A tryptophan, large, flat and aromatic, sits among leucines and charged residues in a helical stretch near the C-terminal end of the target, an ArsR/SmtB family transcription factor from Actinomycetes. The binder is a 75-residue minibinder. All structures here are predicted, and every shift in binding comes from a computer model's assessment of them, not from measurement.

Target sequence: MSTSVFRAVADPHRRQLLDALREQGDQSLGTLCHGLPITRQAASKHLAVLEDAGLVRVRTDGRQRLHSLDAQPLADLAAWLATYSTFWTERLDTLEDRLLQETRATRDDYSHD

Starting binder sequence: EPPLTLAELFERNPDGAREVPYLHQRAVFRRQLRAAERSGDEAEAALTRRRMALLERVHAAGVEAFFAQLGNPDQ

Here is the predicted structure of the unmutated complex.
Amino acid sequence: MSTSVFRAVADPHRRQLLDALREQGDQSLGTLCHGLPITRQAASKHLAVLEDAGLVRVRTDGRQRLHSLDAQPLADLAAWLATYSTFWTERLDTLEDRLLQETRATRDDYSHD
Amino acid sequence: EPPLTLAELFERNPDGAREVPYLHQRAVFRRQLRAAERSGDEAEAALTRRRMALLERVHAAGVEAFFAQLGNPDQ
Repeated sequence: MSTSVFRAVADPHRRQLLDALREQGDQSLGTLCHGLPITRQAASKHLAVLEDAGLVRVRTDGRQRLHSLDAQPLADLAAWLATYSTFWTERLDTLEDRLLQETRATRDDYSHD
Repeated sequence: EPPLTLAELFERNPDGAREVPYLHQRAVFRRQLRAAERSGDEAEAALTRRRMALLERVHAAGVEAFFAQLGNPDQ
């Protein structure tokens, strides 16, 4: 899995652009900007990052540039993230155990004052 | 191609490494909580709520420090 996909989806505006393409289909830059609280310049930069990551394809239809979603790199990312689900649970449980041990040690020391 | 380790991902994409695994795991826990609430499994619901609270604390403190302190699954 390429790190460029990981970086590309980290930004919430880029996730909004991907959601718009998924829900509404192929769109020009102008149409995408209409529904989002970002400038045209910012949207163009975000789309370039998404295209570089392989998440957006661009084609020319007359004088219009149309952007479309390519979801395959997202499927690859999801598969990779699934390998860490049990890791999260194990580490959070370990953290809780360490915090409980620290609380008991502090409490024992305090009780003799 | 072998998958990148989490440490390599943090080095190359710190913002993504902080946000994307957290958002994914938060969604997993939310689904588990809804299922426990629908079935009336109060022990599972309480456990899931504790894990969600810990996840939020780790995210606020920085997931890199959490993984560094508790070890990387590839180490």

## Design 1: P21V

The first change replaces P21, in the binder's second helix, with valine. The starting binder cannot be placed reliably on the target, so the proline has no contacts to describe. The calculation strongly favors the change, and this becomes the best design so far. The binder now takes a defined position, with V21 against the target's W88. Valine probably helps by offering a nonpolar surface to the indole ring and by restoring the backbone NH that proline denies a helix.

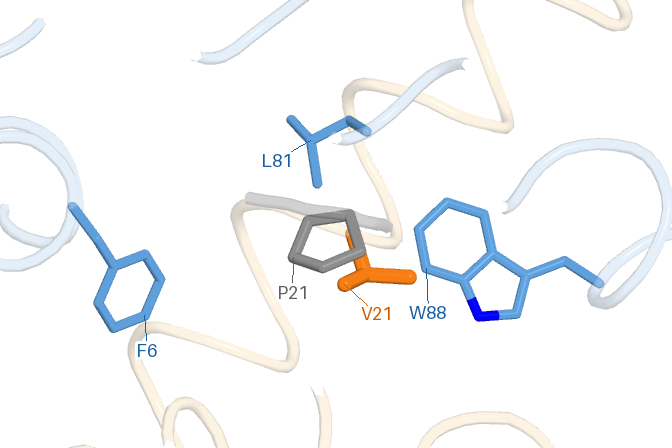
P21V near target F6, L81 and W88, with the old side chain in gray, the new one in orange and the target's residues in blue. Throughout, dashed lines are the polar contacts of just the one model drawn; the text goes by what most predictions agree on, which may be fewer bonds.

## Design 2: L9F and L55M

Binder L9, in the first helix, lies against target F6 and W80, while L55, in the third, touches target L92. Together, L9F and L55M are predicted to destabilize the complex greatly, and are not kept. M55 still meets L92, but F9 retains only F6. Binder L6 and H24 also leave the target's W88, and binder Q69 loses its backbone hydrogen bond to R91. A bulkier residue 9 may shift the binder, although the two changes cannot be separated.

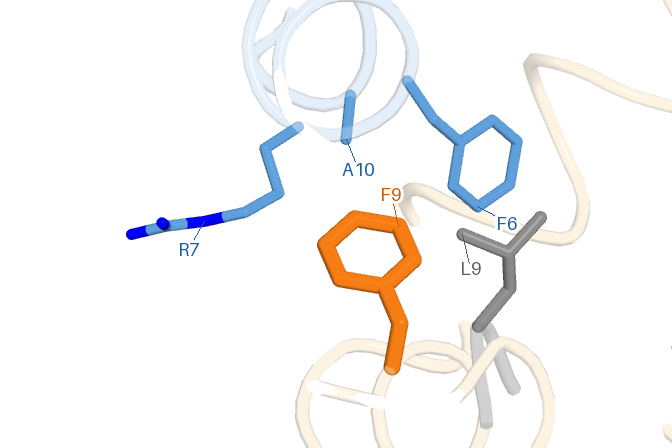
L9F near target F6, R7 and A10, with the old binder superposed on the new pose.

## Design 3: L6Q

Glutamine replaces L6, a first-helix residue that rests on the target's Y84 and W88. This design is heavily disfavored by the calculation and is set aside. Q6 touches W80 and hydrogen bonds to Y84, but no longer reaches W88. Binder Q25 gains a hydrogen bond to target T89, while H24 and N72 lose theirs to S85 and R91. The new polar contacts seem a poor exchange for a leucine among aromatic rings.

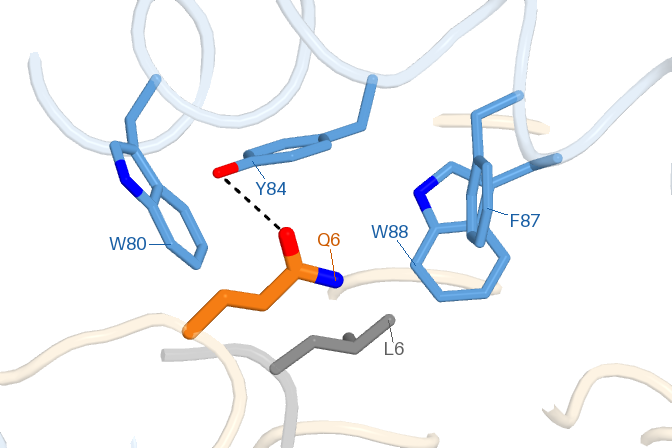
L6Q beside target W80, Y84, F87 and W88.

## Design 4: L9W and H24I

L9, the binder's contact with target F6 and W80, becomes tryptophan. Isoleucine replaces H24, which from the second helix touches target L81, A82 and W88 and hydrogen bonds to S85. The calculation disfavors the pair, so the best design so far stands. W9 meets T3, F6 and R7 but not W80, and I24 touches only A78 and L81. Either the poor fit of a large ring or the loss of histidine's contacts could be responsible.

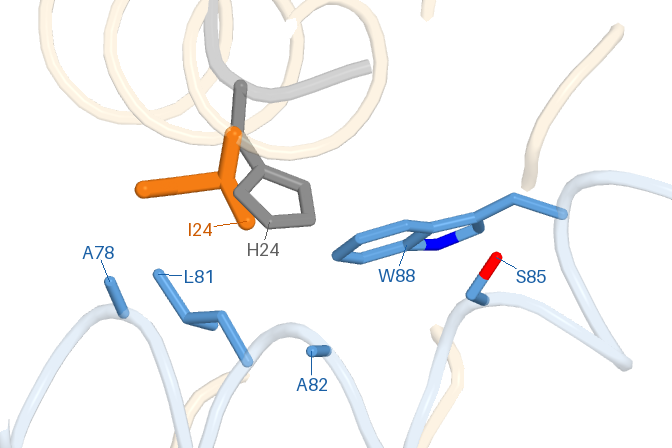
H24I with target A78, L81, A82, S85 and W88.

## Design 5: R51V

R51, in the binder's third helix, lies along target T89 and forms a salt bridge with D93. Replacing it with valine is predicted to be severely destabilizing, and the arginine stays. The binder no longer has a dependable position on the target. Valine is short and uncharged, which suggests that arginine's reach and its charge pairing with D93 help to locate this helix.

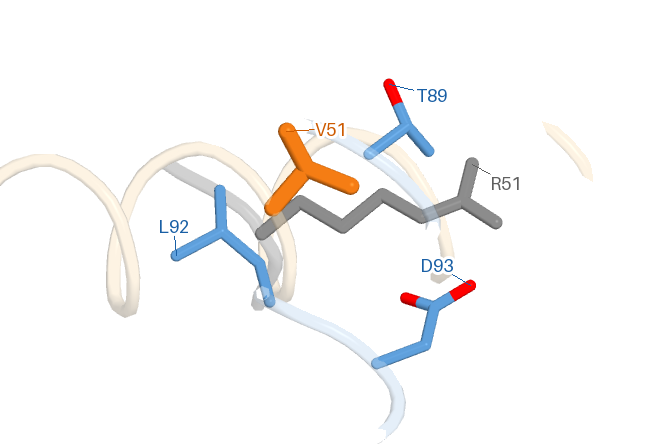
R51V near target T89, L92 and D93, with the variant superposed on the earlier design's pose.

## Design 6: L54R

Arginine takes the place of L54, a third-helix residue touching target L92 and E96. The change is disfavored by the calculation and goes no further. R54 still touches L92, hydrogen bonds to the backbone of L92 and D93, and forms a salt bridge with E96. However, binder R50 loses its own bridge to E96, and binder Q69 parts from R91 and L95. The new arginine appears to take over an existing charge pair while unsettling its surroundings.

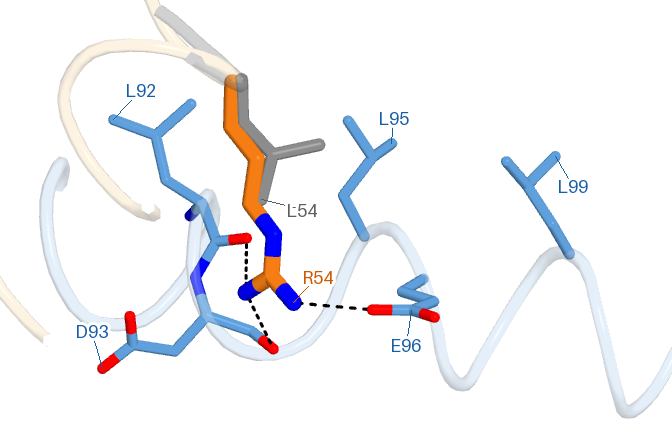
L54R with target L92, D93, L95, E96 and L99.

## Design 7: P73D

P73, in the binder's C-terminal loop, sits against the ring of target F87. With aspartate there, the complex is predicted to be far less stable, and proline is retained. D73 forms a salt bridge with target R91 but gives up F87. A charge pair that is probably exposed to water may be worth less than proline's nonpolar contact and its stiffening of the loop.

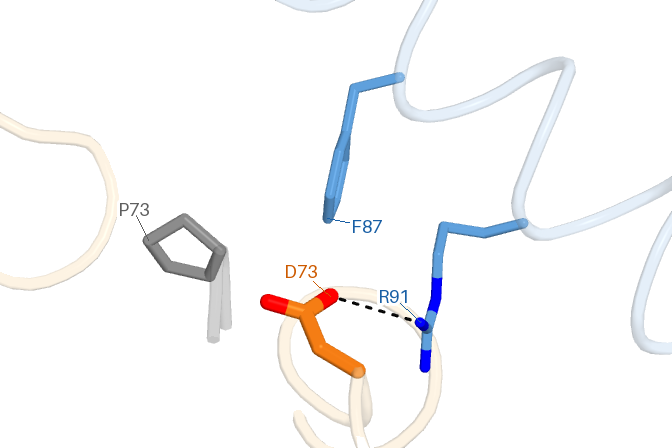
P73D near target F87 and R91, with the old binder superposed on the new pose.

## Design 8: L9R

Here binder L9, which meets target F6 and W80, is changed on its own to arginine. The calculation strongly disfavors this design, and it is dropped. R9 touches the same aromatic residues, and the only loss elsewhere is between binder Q69 and target L95, so the contacts explain little. Placing a charge in a nonpolar patch is a plausible cost. Given the phenylalanine and tryptophan designs, the position may need both leucine's modest size and its hydrophobicity.

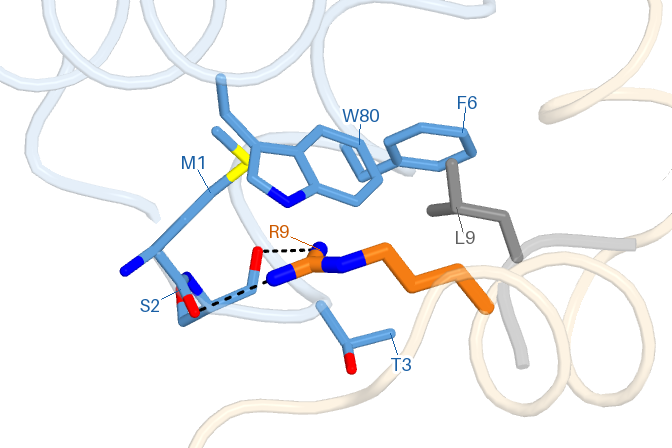
L9R with target M1, S2, T3, F6 and W80.

## Design 9: L23R and L70Y

L23, in the binder's second helix, touches target R15. L70, in the fourth, lies against target W88 and L92 and hydrogen bonds to W88 through its backbone. Combining L23R with L70Y is predicted to destabilize the complex sharply, and neither is adopted. No trustworthy arrangement of the two proteins emerges. R23 could be repelled by R15, or the tyrosine hydroxyl could be awkward in a nonpolar setting; this design cannot distinguish the two.

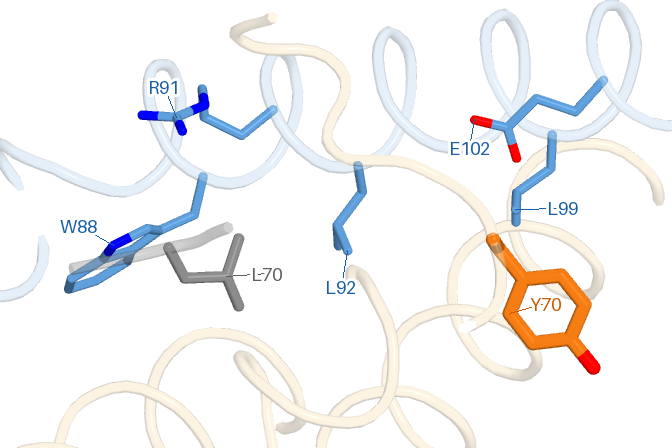
L70Y near target W88, R91, L92, L99 and E102, with the variant superposed on the earlier design's pose.

## Design 10: E1L and Q25Y

The binder's N-terminal E1, which has no persistent target contact, becomes leucine. Tyrosine replaces second-helix Q25, which touches target S85 and W88 and hydrogen bonds to S85. The pair is disfavored by a wide margin and discarded. The binder's placement becomes uncertain. Crowding by tyrosine near W88 is the more natural suspect, since residue 25 is at the interface, but neither change is tested alone.

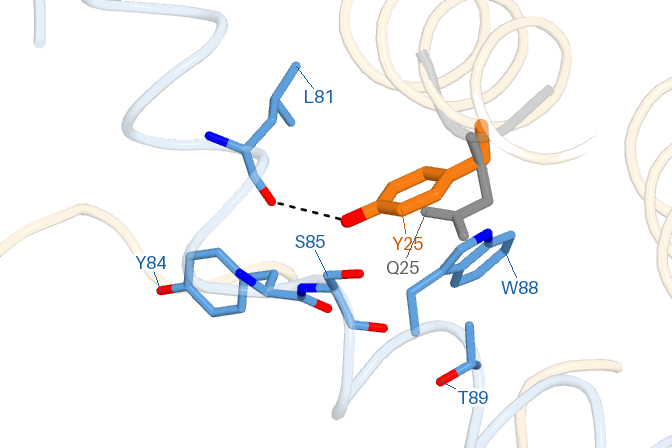
Q25Y with target L81, Y84, S85, W88 and T89.

## Design 11: E1M and L4V

Both changes fall in the binder's N-terminal loop, where E1 makes no lasting contact and L4 touches target M1 and T3. The calculation is essentially indifferent to E1M with L4V, and the best design so far remains in place. Neither new residue holds on to the target, while binder R57 gains a contact with L99. Contact between the two N-termini seems to contribute little.

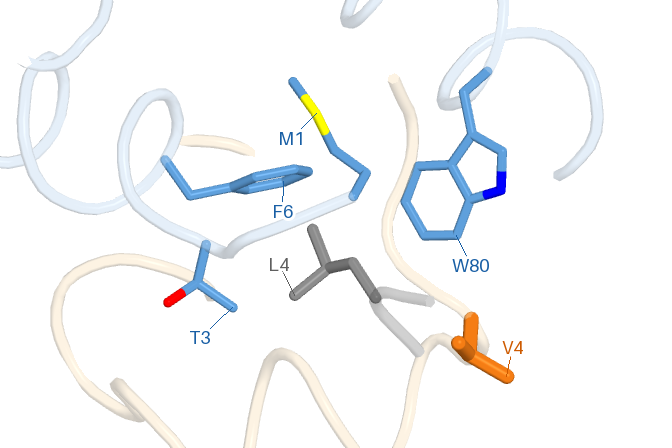
L4V near target M1, T3, F6 and W80.

## Design 12: Q69Y and N72D

Binder Q69, in the fourth helix, and N72, in the loop after it, both hydrogen bond to target R91 through their backbones, and Q69 also touches L95. Changing them to tyrosine and aspartate leaves predicted stability about the same, so the pair is not carried forward. All of these contacts persist, and binder L6 additionally reaches target F87. The tolerance probably arises because main-chain bonds do not require a particular side chain.

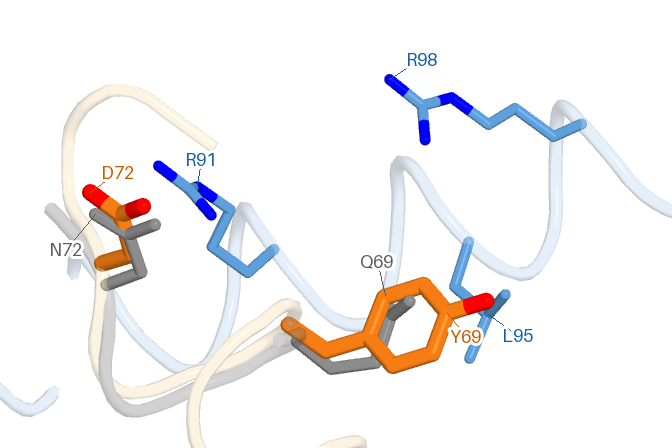
Q69Y and N72D beside target R91, L95 and R98.

## Design 13: R51Y and N72H

Tyrosine replaces binder R51, the partner of target T89 and D93, and histidine replaces N72, whose backbone bonds to target R91. A large destabilization is predicted, and both changes are abandoned. The model cannot settle on where the binder sits. This echoes R51V and points to the missing salt bridge with D93, although H72 may also contribute.

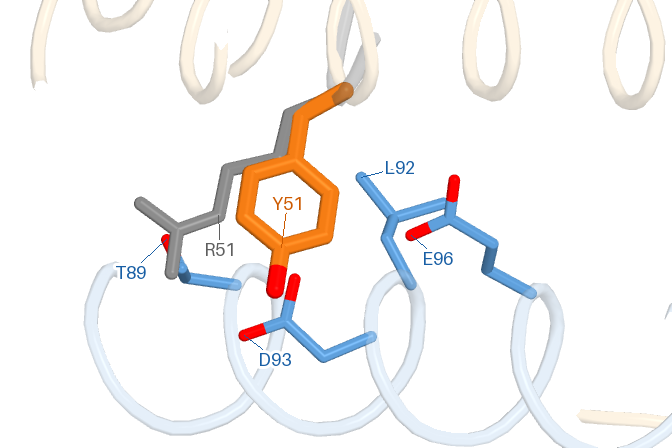
R51Y near target T89, L92, D93 and E96, with the variant superposed on the earlier design's pose.

## Design 14: L55I and L70D

Binder L55, which touches target L92, becomes isoleucine, and L70, which contacts W88 and L92, becomes aspartate. This combination is strongly disfavored by the calculation and is not retained. I55 keeps L92, but D70 has no stable contact with the target. Binder F66 now meets R91 and L92, while H24 leaves W88 and the backbones of Q69 and N72 release R91. The likelier cause is the short, charged aspartate, which is ill suited to covering tryptophan and leucine.

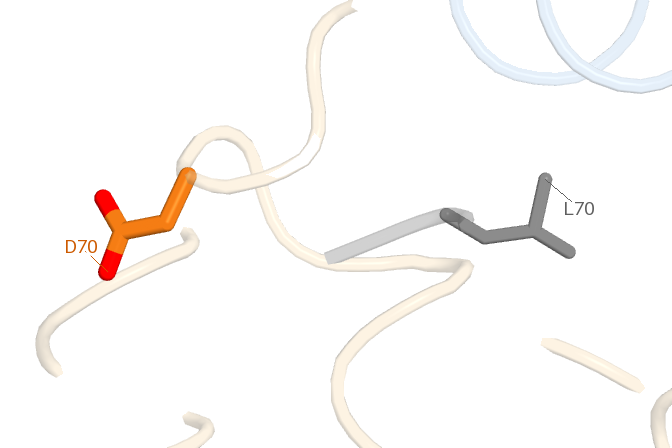
L70D, with the old binder superposed on the new pose and no target residue near enough to be drawn.

## Design 15: Q69F

Phenylalanine replaces binder Q69, which touches target L95 and bonds to R91 through its backbone. The change is neither favored nor disfavored to any real extent, and glutamine is kept. F69 preserves both interactions, and the backbone of binder Q75 gains a hydrogen bond to R91. As with tyrosine, an aromatic ring here seems to be accommodated without adding much.

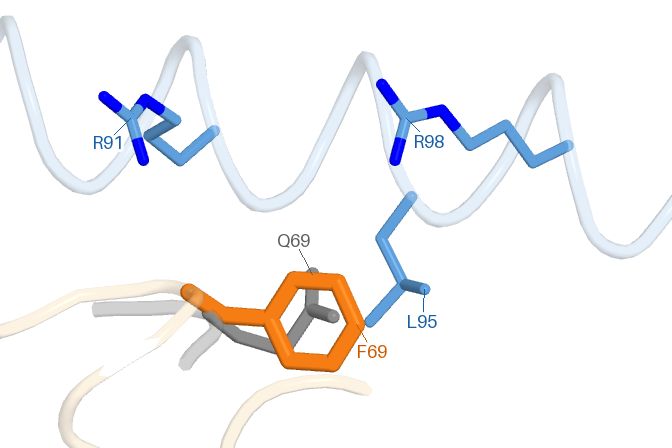
Q69F beside target R91, L95 and R98.

## Design 16: A68G

A68, in the binder's fourth helix, makes a backbone hydrogen bond to target R91. Glycine at this position is predicted to destabilize the complex, so alanine remains. G68 loses hold of the target, binder Q69 leaves L95 and L70 leaves W88, while binder F66 and F67 pick up contacts with R91, L92 and W88 between them. Glycine's flexibility may loosen the helix and let it settle in a less favorable position.

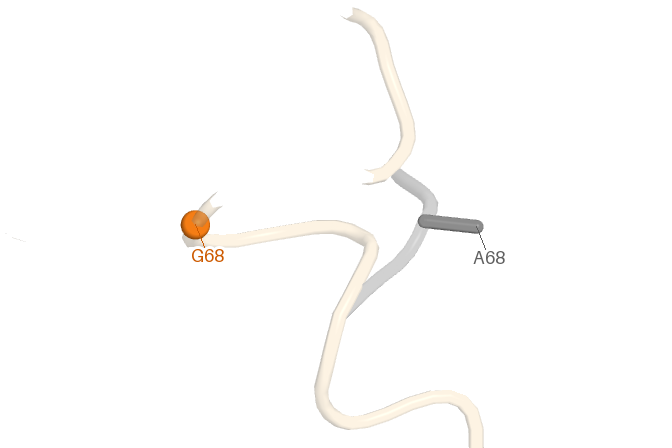
A68G, with the old binder superposed on the new pose and no target residue within drawing range.

## Design 17: V28S and L70F

Serine replaces V28, a second-helix residue that only grazes target S85. Phenylalanine replaces binder L70, which lies against W88 and L92 with a backbone hydrogen bond to W88. The calculation favors the pair, making this the best design so far. F70 keeps the leucine's interactions and adds R91, whereas S28 makes no sustained contact. Binder H24 gains A78 but loses its hydrogen bond to S85, and the contacts of Q25 with S85 and of L55 with L92 disappear.

A broad nonpolar ring plausibly covers this patch better than leucine, without the hydroxyl of tyrosine or the charge of aspartate. Every change at position 70 comes with a second change, however, so the gain cannot be assigned to F70 alone.

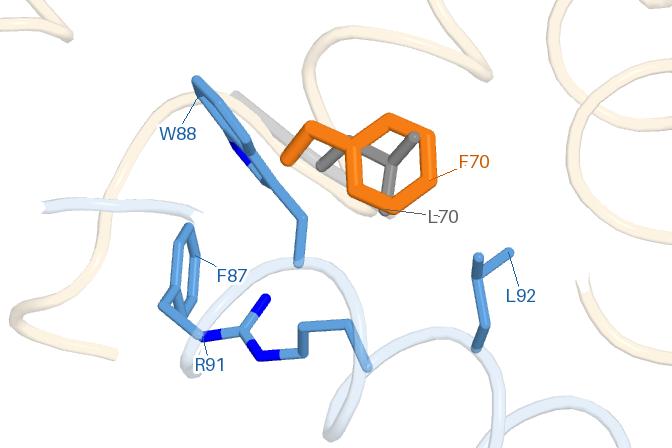
L70F with target F87, W88, R91 and L92.

## The final design and what the target prefers

The best design overall carries P21V, V28S and L70F. The calculation favors it greatly over the starting binder and places it on the target with confidence.

Final binder sequence: EPPLTLAELFERNPDGAREVVYLHQRASFRRQLRAAERSGDEAEAALTRRRMALLERVHAAGVEAFFAQFGNPDQ

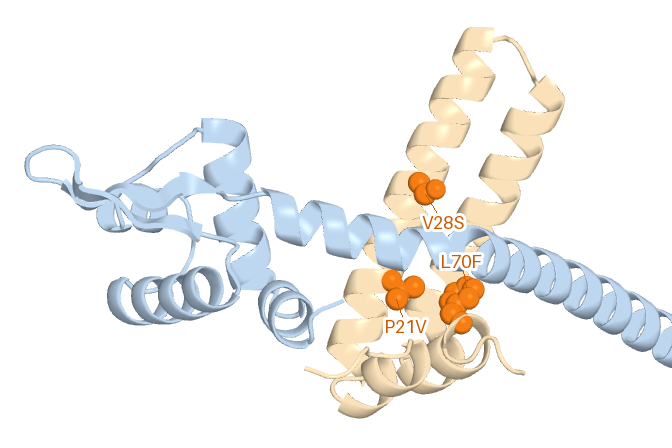
The whole final complex, with the target in pale blue, the binder in pale orange and the side chains that differ from the start as orange spheres.

The predictions favor a largely nonpolar surface centered on target W88, which is met by binder L6, V21, Q25 and F70. They prefer valine to proline at binder position 21, leucine at 6 and 9 against the target's aromatic residues, and proline at 73 against Y84 and F87. Target L92 is covered by the hydrophobic F29, L54 and F70, with the phenylalanine at 70 favored in company with S28.

Beside this surface, the predictions favor positive charge facing the target's acidic residues, above all binder R51 opposite D93, with R50 pairing with E96. Target R91 is held by the binder's backbone at positions 69, 72 and 75. Position 69 accepts glutamine or an aromatic residue, and the N-terminal loop also tolerates some variation.

The calculation disfavors glycine at 68, loss of the arginine at 51, and polar or charged replacements for the nonpolar residues at 6, 9, 54 and 73. Paired changes also argue, less firmly, against large rings at 9 and 25 and against aspartate or tyrosine at 70. In these predictions, a new hydrogen bond or salt bridge does not repay the loss of a well-fitted nonpolar side chain.